# Minibinder design against a putative pre-16S rRNA nuclease

Target, a putative pre-16S rRNA nuclease: MVWLGVDLGNARVGLALSDPELTFAHPAGNIHVAGDYFFAIDEVLNVIEDEHVDHVIVGLPLQMDGTEGKSAKKARRWAANLEKRLQAESEDSDSTEYQIPQVSLIDERLTTVSAHRQLFEAHKASNKHRPVVDQQSAVVILQTALDRTREQ

Starting binder: PEEELSEEELEELAERRREERREDARITYLNLRTRLASGKITRAQAERFAREYQRIDRVVASAIIAVILAQ

Predicted complex (target, then binder):
């Protein structure tokens, strides 16, 4: 069983997966969306099933002052929708041993994610015209969650 | 039937994928280097992961091997 990291973006949804021993996170692709990452829900559900994911870690993009803006509220609605879909699939299963994957949000300010994001944004400015690469955030999001679990 | 992508559109998608794989390699390398340096993974774990990922994901495998060789 592995963990899945999700970085929600308007142009794409970045994915990362863990190793089965929950020691490191690696990139697991991108889902390219047309401006609304709710379109990625079905594909994320497929990844969860195909990779045998038992935890989903979704980045929570709080504002710098710690308040929830539109982005954080949308991310919470996305995570809630995913949970609802996972529950519905569990209820359609004939197996009583099926366990619903856990969905958690991680505060990007309280992790190394915001430091890495600032570094990548600085590199973007120096590289002239380049698209923002959200996959870097998914790896950092997932790795932070894995590290917290190992510290306990 | 739905319209197929043009050759130009297919090449744009391929270039985007190549760029994404380069970014994948960079972030994977940095993450693994940091984890080895801090002791959060051992060299033995890295060597096992390199063998495991050879068939699964060439980007991950290459990054692990590169970190091991840099030691």
């Amino acid at each position: 069983m592995v963990w899945l990291g999700v970085d929600l973006g308007n142009a794409r949804v970045g994915l990362a997966l863990s190793d089965p021993e929950l020691t490191f996170a690696h990139p697991a692709g991108n889902i390219h969306v047309a401006g609304d990452y709710f379109f990625a829900i079905d594909e994320v559900l497929n990844v969860i099933e195909d990779e045998h994911v038992d935890h989903v870690i979704v980045g929570l993009p709080l504002q710098m002052d710690g308040t929830e803006g539109k982005s954080a509220k949308k991310a919470r609605r996305w995570a809630a929708n995913l949970e609802k879909r996972l529950q519905a699939e569990s209820e359609d299963s004939d197996s009583t041993e099926y366990q619903i994957p856990q969905v958690s949000l991680i505060d990007e300010r309280l992790t190394t994610v915001s430091a890495h994001r600032q570094l990548f944004e600085a590199h973007k400015a120096s590289n002239k015209h380049r698209p923002v690469v959200d996959q870097q955030s998914a790896v950092v999001i997932l790795q932070t969650a894995l590290d917290r679990t190992r510290e306990q | 039937p739905e319209e197929e992508l043009s050759e130009e559109e297919l090449e744009e998608l391929a270039e985007r994928r190549r760029e994404e794989r380069r970014e994948d390699a960079r972030i994977t390398y940095l993450n693994l280097r940091t984890r080895l340096a801090s002791g959060k993974i051992t060299r033995a774990q890295a060597e096992r992961f390199a063998r495991e990922y050879q068939r699964i994901d060439r980007v991950v495998a290459s990054a692990i091997i590169a970190v091991i060789l840099a030691q």

All structures here were predicted, and every binding outcome was computed from those models rather than measured.

## Binder helix 2 and the target's D19–F24 loop

The replacement F49L, in helix 2 of the starting binder, produced tighter predicted binding. Leucine lay against target D19 and F24 as phenylalanine had. Binder T28, N31 and R35 now also reached target F24, while Y53 lost it and R16 left target H32. The smaller side chain may have let helix 1 settle around the F24 ring. This mutant became the reference, the best design so far.

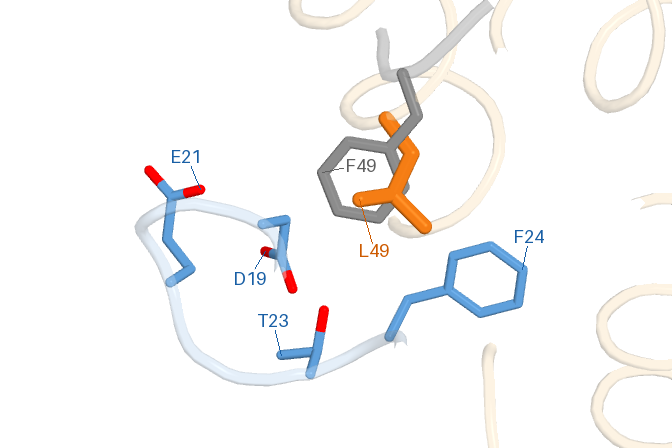
F49L beside target D19, E21, T23 and F24, with the old side chain gray, the new one orange and target residues blue. Here and below, any dashes link polar atoms that lie close in one sampled model; the discussion ignores those that don't recur across predictions.

The binder with E52K, also in helix 2, was predicted to underperform the reference. Glutamate had sat near the like charges of target D19 and E21, and lysine formed salt bridges with both. These apparently favorable contacts did not explain the loss, and E52 was retained.

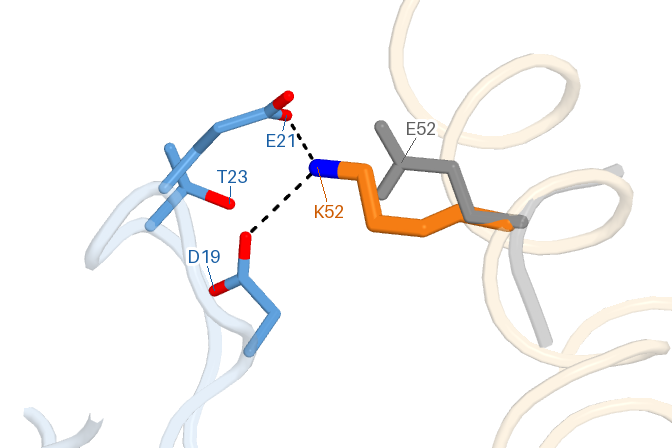
E52K near target D19, E21 and T23, with the old binder laid onto the new pose.

## Binder helix 1 and the target surface around Q143

The mutant combining E23R, R35L and E52M was a better predicted binder than the reference. In helix 1, position 23 shifted from target Q135 to V132, and L35 kept arginine's packing on target F24 and Q143 but gave up its salt bridge to D147. M52 rested on target P20 and E21, plausibly relieving charge repulsion while adding nonpolar contact. No single replacement could be credited, and all three entered the reference.

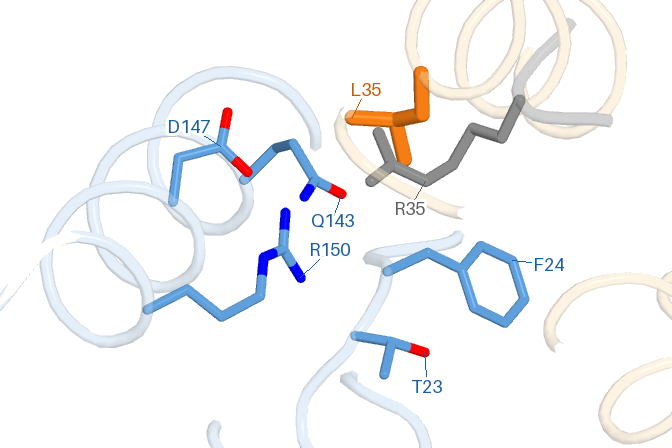
R35L among target T23, F24, Q143, D147 and R150.

Set against this reference, N31L with L35R came out far worse in the prediction. Binder N31, in helix 1, had hydrogen-bonded to target Q143 and the backbone of A25 while touching V139. Leucine cannot make those side-chain bonds and met target H116 instead, and binder I27 lost target Q135 and V139. R35 restored the salt bridge to target D147, but the pair was dropped.

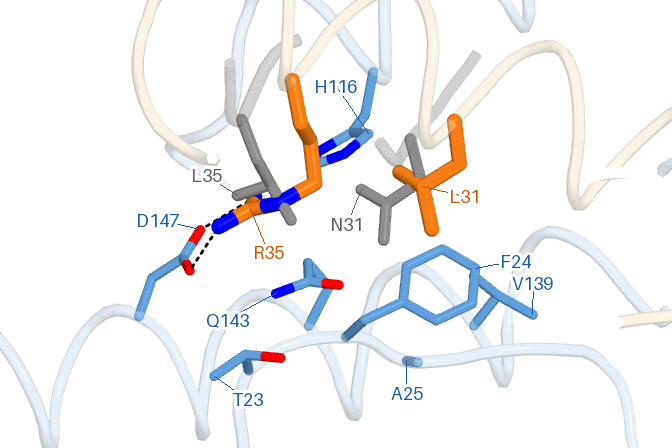
N31L and L35R with target F24, A25, H116, V139, Q143 and D147.

With T34S in helix 1, the modelled association seemed to hold. Threonine had only grazed target Q118, and serine made no lasting contact, so the lost methyl group probably contributed little. The reference was unchanged.

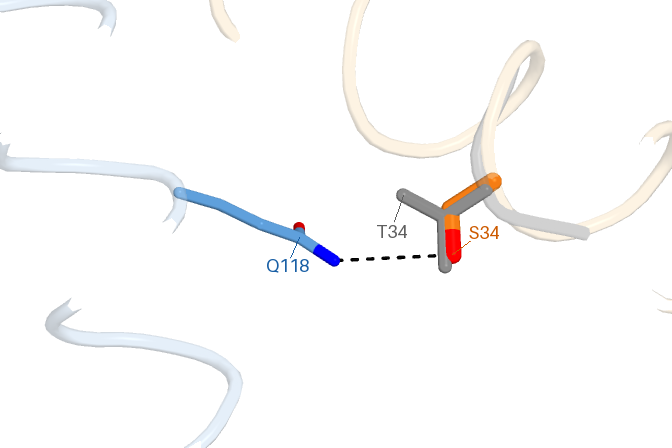
T34S near target Q118.

N31L on its own produced far weaker predicted binding. The hydrogen bonds to target A25 and Q143 disappeared, and the binder took a different pose, with leucine against target Q118 and L119. This replacement was thus enough to account for the earlier loss alongside L35R. A bond to the target backbone demands precise geometry, so asparagine probably fixed the position of helix 1. N31 stayed.

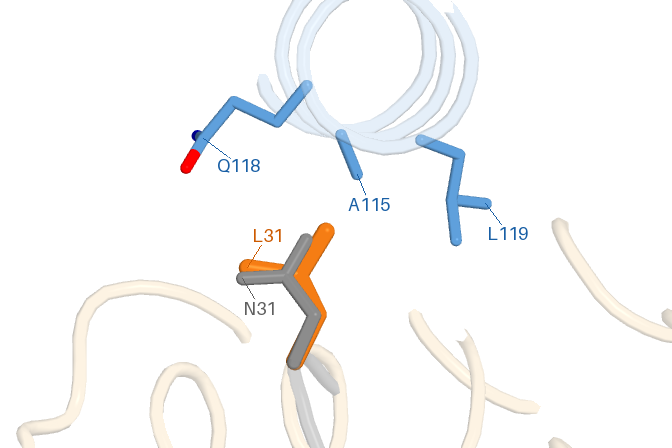
N31L by target A115, Q118 and L119, with the old binder laid onto the new pose.

The binder with L35R and D57N was predicted to match the reference. R35 packed on target F24 and Q143, like leucine, and added a salt bridge to D147, while binder K40 lost its packing there. N57, in the loop after helix 2, brushed target H26, where aspartate had made no stable contact. With N31 present, position 35 appeared to accept either side chain. Neither replacement was adopted from this mutant.

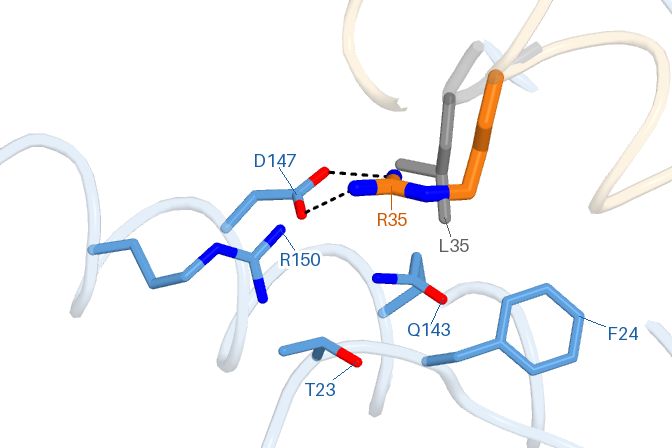
L35R among target T23, F24, Q143, D147 and R150.

The I27T and N31L mutant was a far worse predicted binder than the reference. I27, in helix 1, had lain across target P27, V132, Q135, Q136 and V139. In the altered pose, T27 met target A122 and H123, and L31 again sat on Q118 and L119. Since N31L alone had also displaced the binder, this discarded mutant said little about threonine.

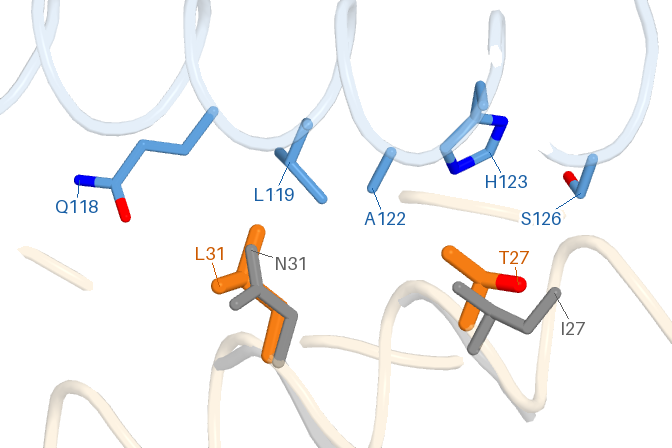
I27T and N31L by target Q118, L119, A122 and H123, with the old binder laid onto the new pose.

R26M, in helix 1, was computed to be equivalent to the reference. Arginine had skimmed target H123 and methionine skimmed V132, suggesting a peripheral position whose charge mattered little. R26 was retained.

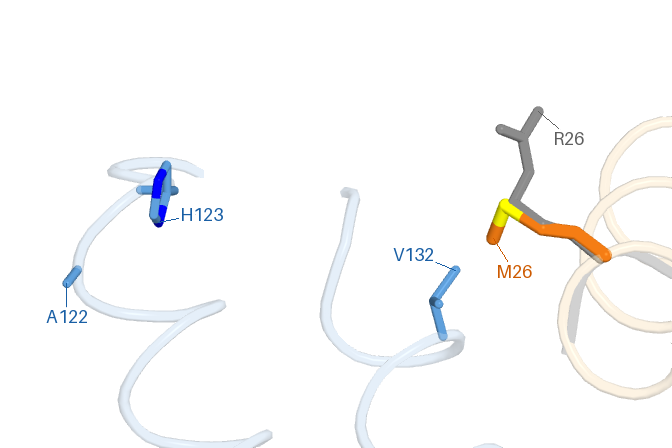
R26M near target A122, H123 and V132.

With N31D, I41M and Q45K together, the predicted association deteriorated sharply. No reliable pose emerged, so new contacts could not be read. Binder I41, in the loop after helix 1, and Q45, in helix 2, had only lightly touched target T23, with I41 also near R150. Aspartate lacks asparagine's side-chain hydrogen-bond donor, making N31D a plausible but unproven cause. None was kept.

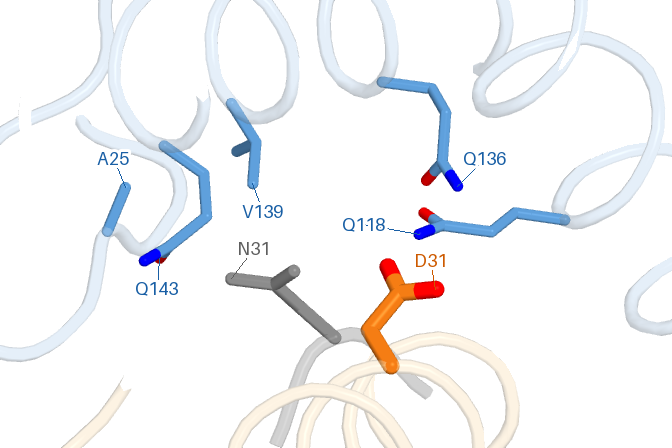
N31D near target A25, Q136, V139 and Q143, with the mutant laid onto the earlier design's pose.

## Contacts near target P20 and Q135

E20Q with M52L left predicted binding essentially unaltered. In helix 1, E20 had lacked a stable partner, and glutamine just reached target Q135. L52 kept methionine's contact with target P20 but not with E21, suggesting that the shorter nonpolar side chain sufficed. The reference stood.

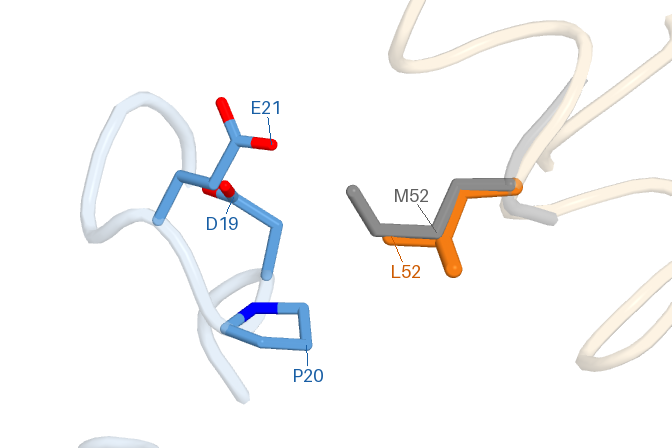
M52L beside target D19, P20 and E21.

The binder with I27T alone was expected to match the reference. Threonine still packed on target P27, Q136 and V139, losing V132 and Q135, while binder R23 picked up Q135. Branched like isoleucine but smaller and more polar, it seemed adequate for this partly polar patch, which pointed to N31L as the source of the earlier paired loss. I27 remained.

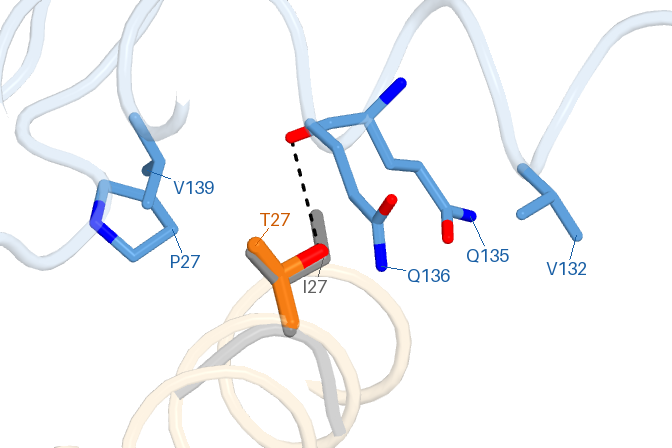
I27T among target P27, V132, Q135, Q136 and V139.

The mutant carrying E19K, K40I and M52I was a far worse predicted binder than the reference and had no dependable pose. E19, in helix 1, had made no steady contact. K40, in the following loop, had formed a salt bridge with target D147 and a backbone hydrogen bond to R150. Isoleucine could not supply that charge, and at position 52 its branching may have suited the helix or target P20 poorly. The effects could not be separated, and all were dropped.

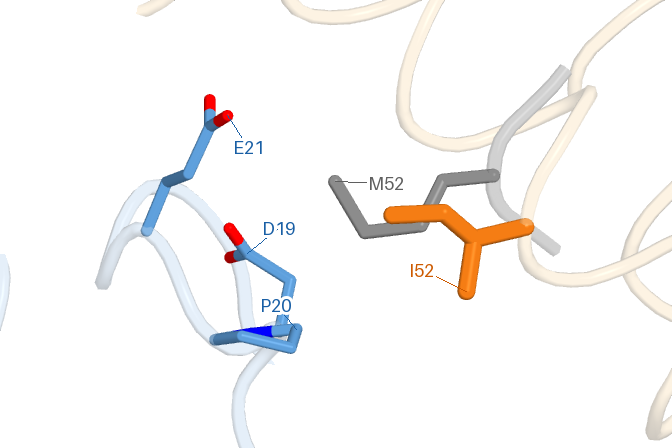
M52I near target D19, P20 and E21, with the mutant laid onto the earlier design's pose.

E20Q by itself was modelled as equivalent to the reference. Neither side chain held a lasting target contact, although binder L49 gained one with target T23. This suggested that M52L had also been roughly neutral when the two were paired. E20 was retained.

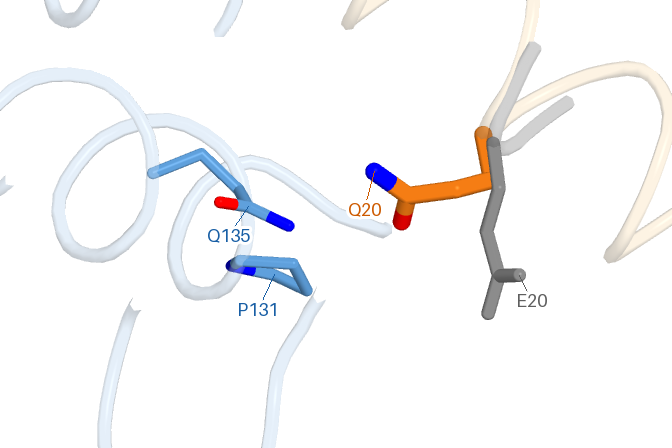
E20Q near target P131 and Q135.

## Binder helix 2 and its flanking loops

With Q45L, L49V and Y53A, the modelled association deteriorated greatly, leaving no trustworthy pose. Y53 had packed on target D19, F24 and H26 and hydrogen-bonded to H26 and the D19 backbone. L49 had covered target D19 and F24, whereas Q45 only brushed T23. Shrinking positions 49 and 53 probably hollowed out the packing around F24, though no replacement was isolated. The reference stood.

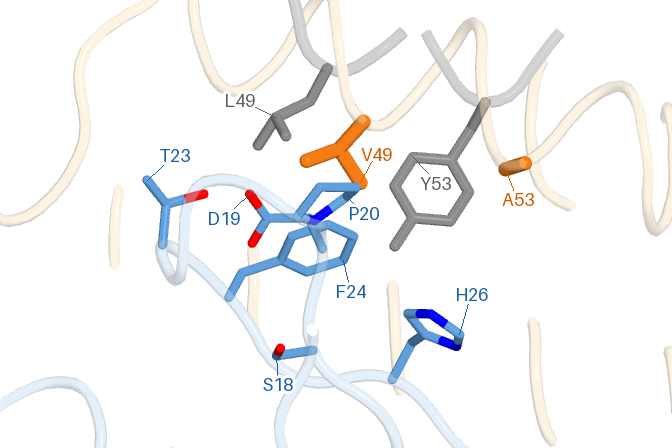
Y53A and L49V near target D19, P20, F24 and H26, with the mutant laid onto the earlier design's pose.

I41F with R48Q produced far weaker predicted binding, again without a reliable pose. Glutamine could not preserve the salt bridge from binder R48 to target E21, and phenylalanine may have been too bulky where I41 had grazed target T23 and R150. Either could have been responsible, and neither was kept.

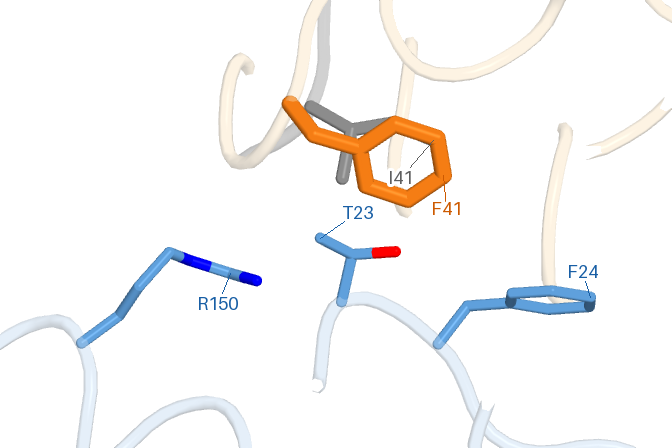
I41F near target T23, F24 and R150, with the mutant laid onto the earlier design's pose.

The binder with A46L and D57N was predicted to outbind the reference. Position 46, in helix 2, had no steady target contact before or after, and N57 merely brushed target H26. Binder L30 gained target H123, while a few contacts were lost, including Y53's bond to the target D19 backbone. The contacts did not clearly explain the gain. D57N had brought no net improvement alongside L35R, hinting that L46 helped the binder's own packing, but neither was tested alone. Both were adopted.

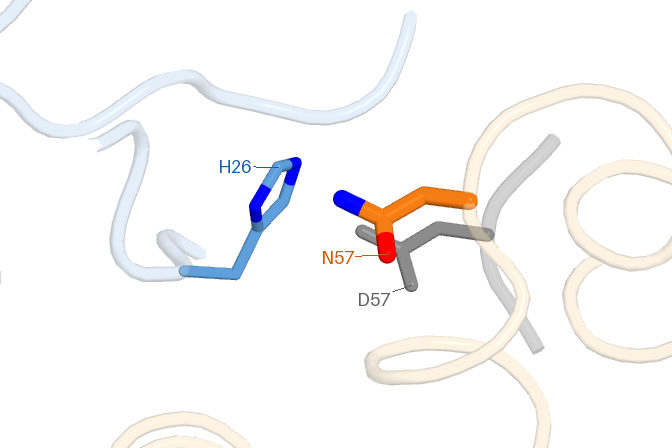
D57N beside target H26.

## The resulting complex

The best design carried E23R, R35L, A46L, F49L, E52M and D57N. It had a confidently modelled interface and was predicted to bind far better than the starting binder.

Final binder: PEEELSEEELEELAERRREERRRDARITYLNLRTLLASGKITRAQLERLARMYQRINRVVASAIIAVILAQ

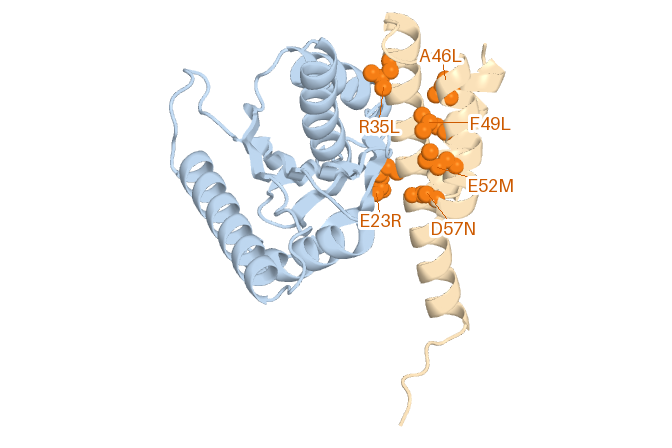
The whole final complex, with the target pale blue, the binder pale orange and side chains that differ from the start as orange spheres.

## What the target wanted

The predictions favored asparagine at binder position 31, hydrogen-bonded to target Q143 and the A25 backbone. Every mutant replacing it fared far worse, and leucine alone was enough to shift the pose.

They also favored close packing around target F24, supplied by binder T28, L32, L35, L49, Y53 and V60, with Y53 also hydrogen-bonded to target H26. Leucine was preferred to phenylalanine at 49, but a mutant that shrank both 49 and 53 lost its pose. Methionine or leucine suited position 52, over target P20. Isoleucine or threonine served at 27, and leucine or arginine appeared acceptable at 35.

Binder K40 and R48, paired with target D147 and E21, looked worth preserving, although each was replaced only in combination. Binder positions 20, 26 and 34 tolerated the replacements tried. The predictions argued against removing the N31 amide, stripping bulk from around target F24, or assuming that an added salt bridge would help, as lysine at 52 formed them and still lowered predicted binding.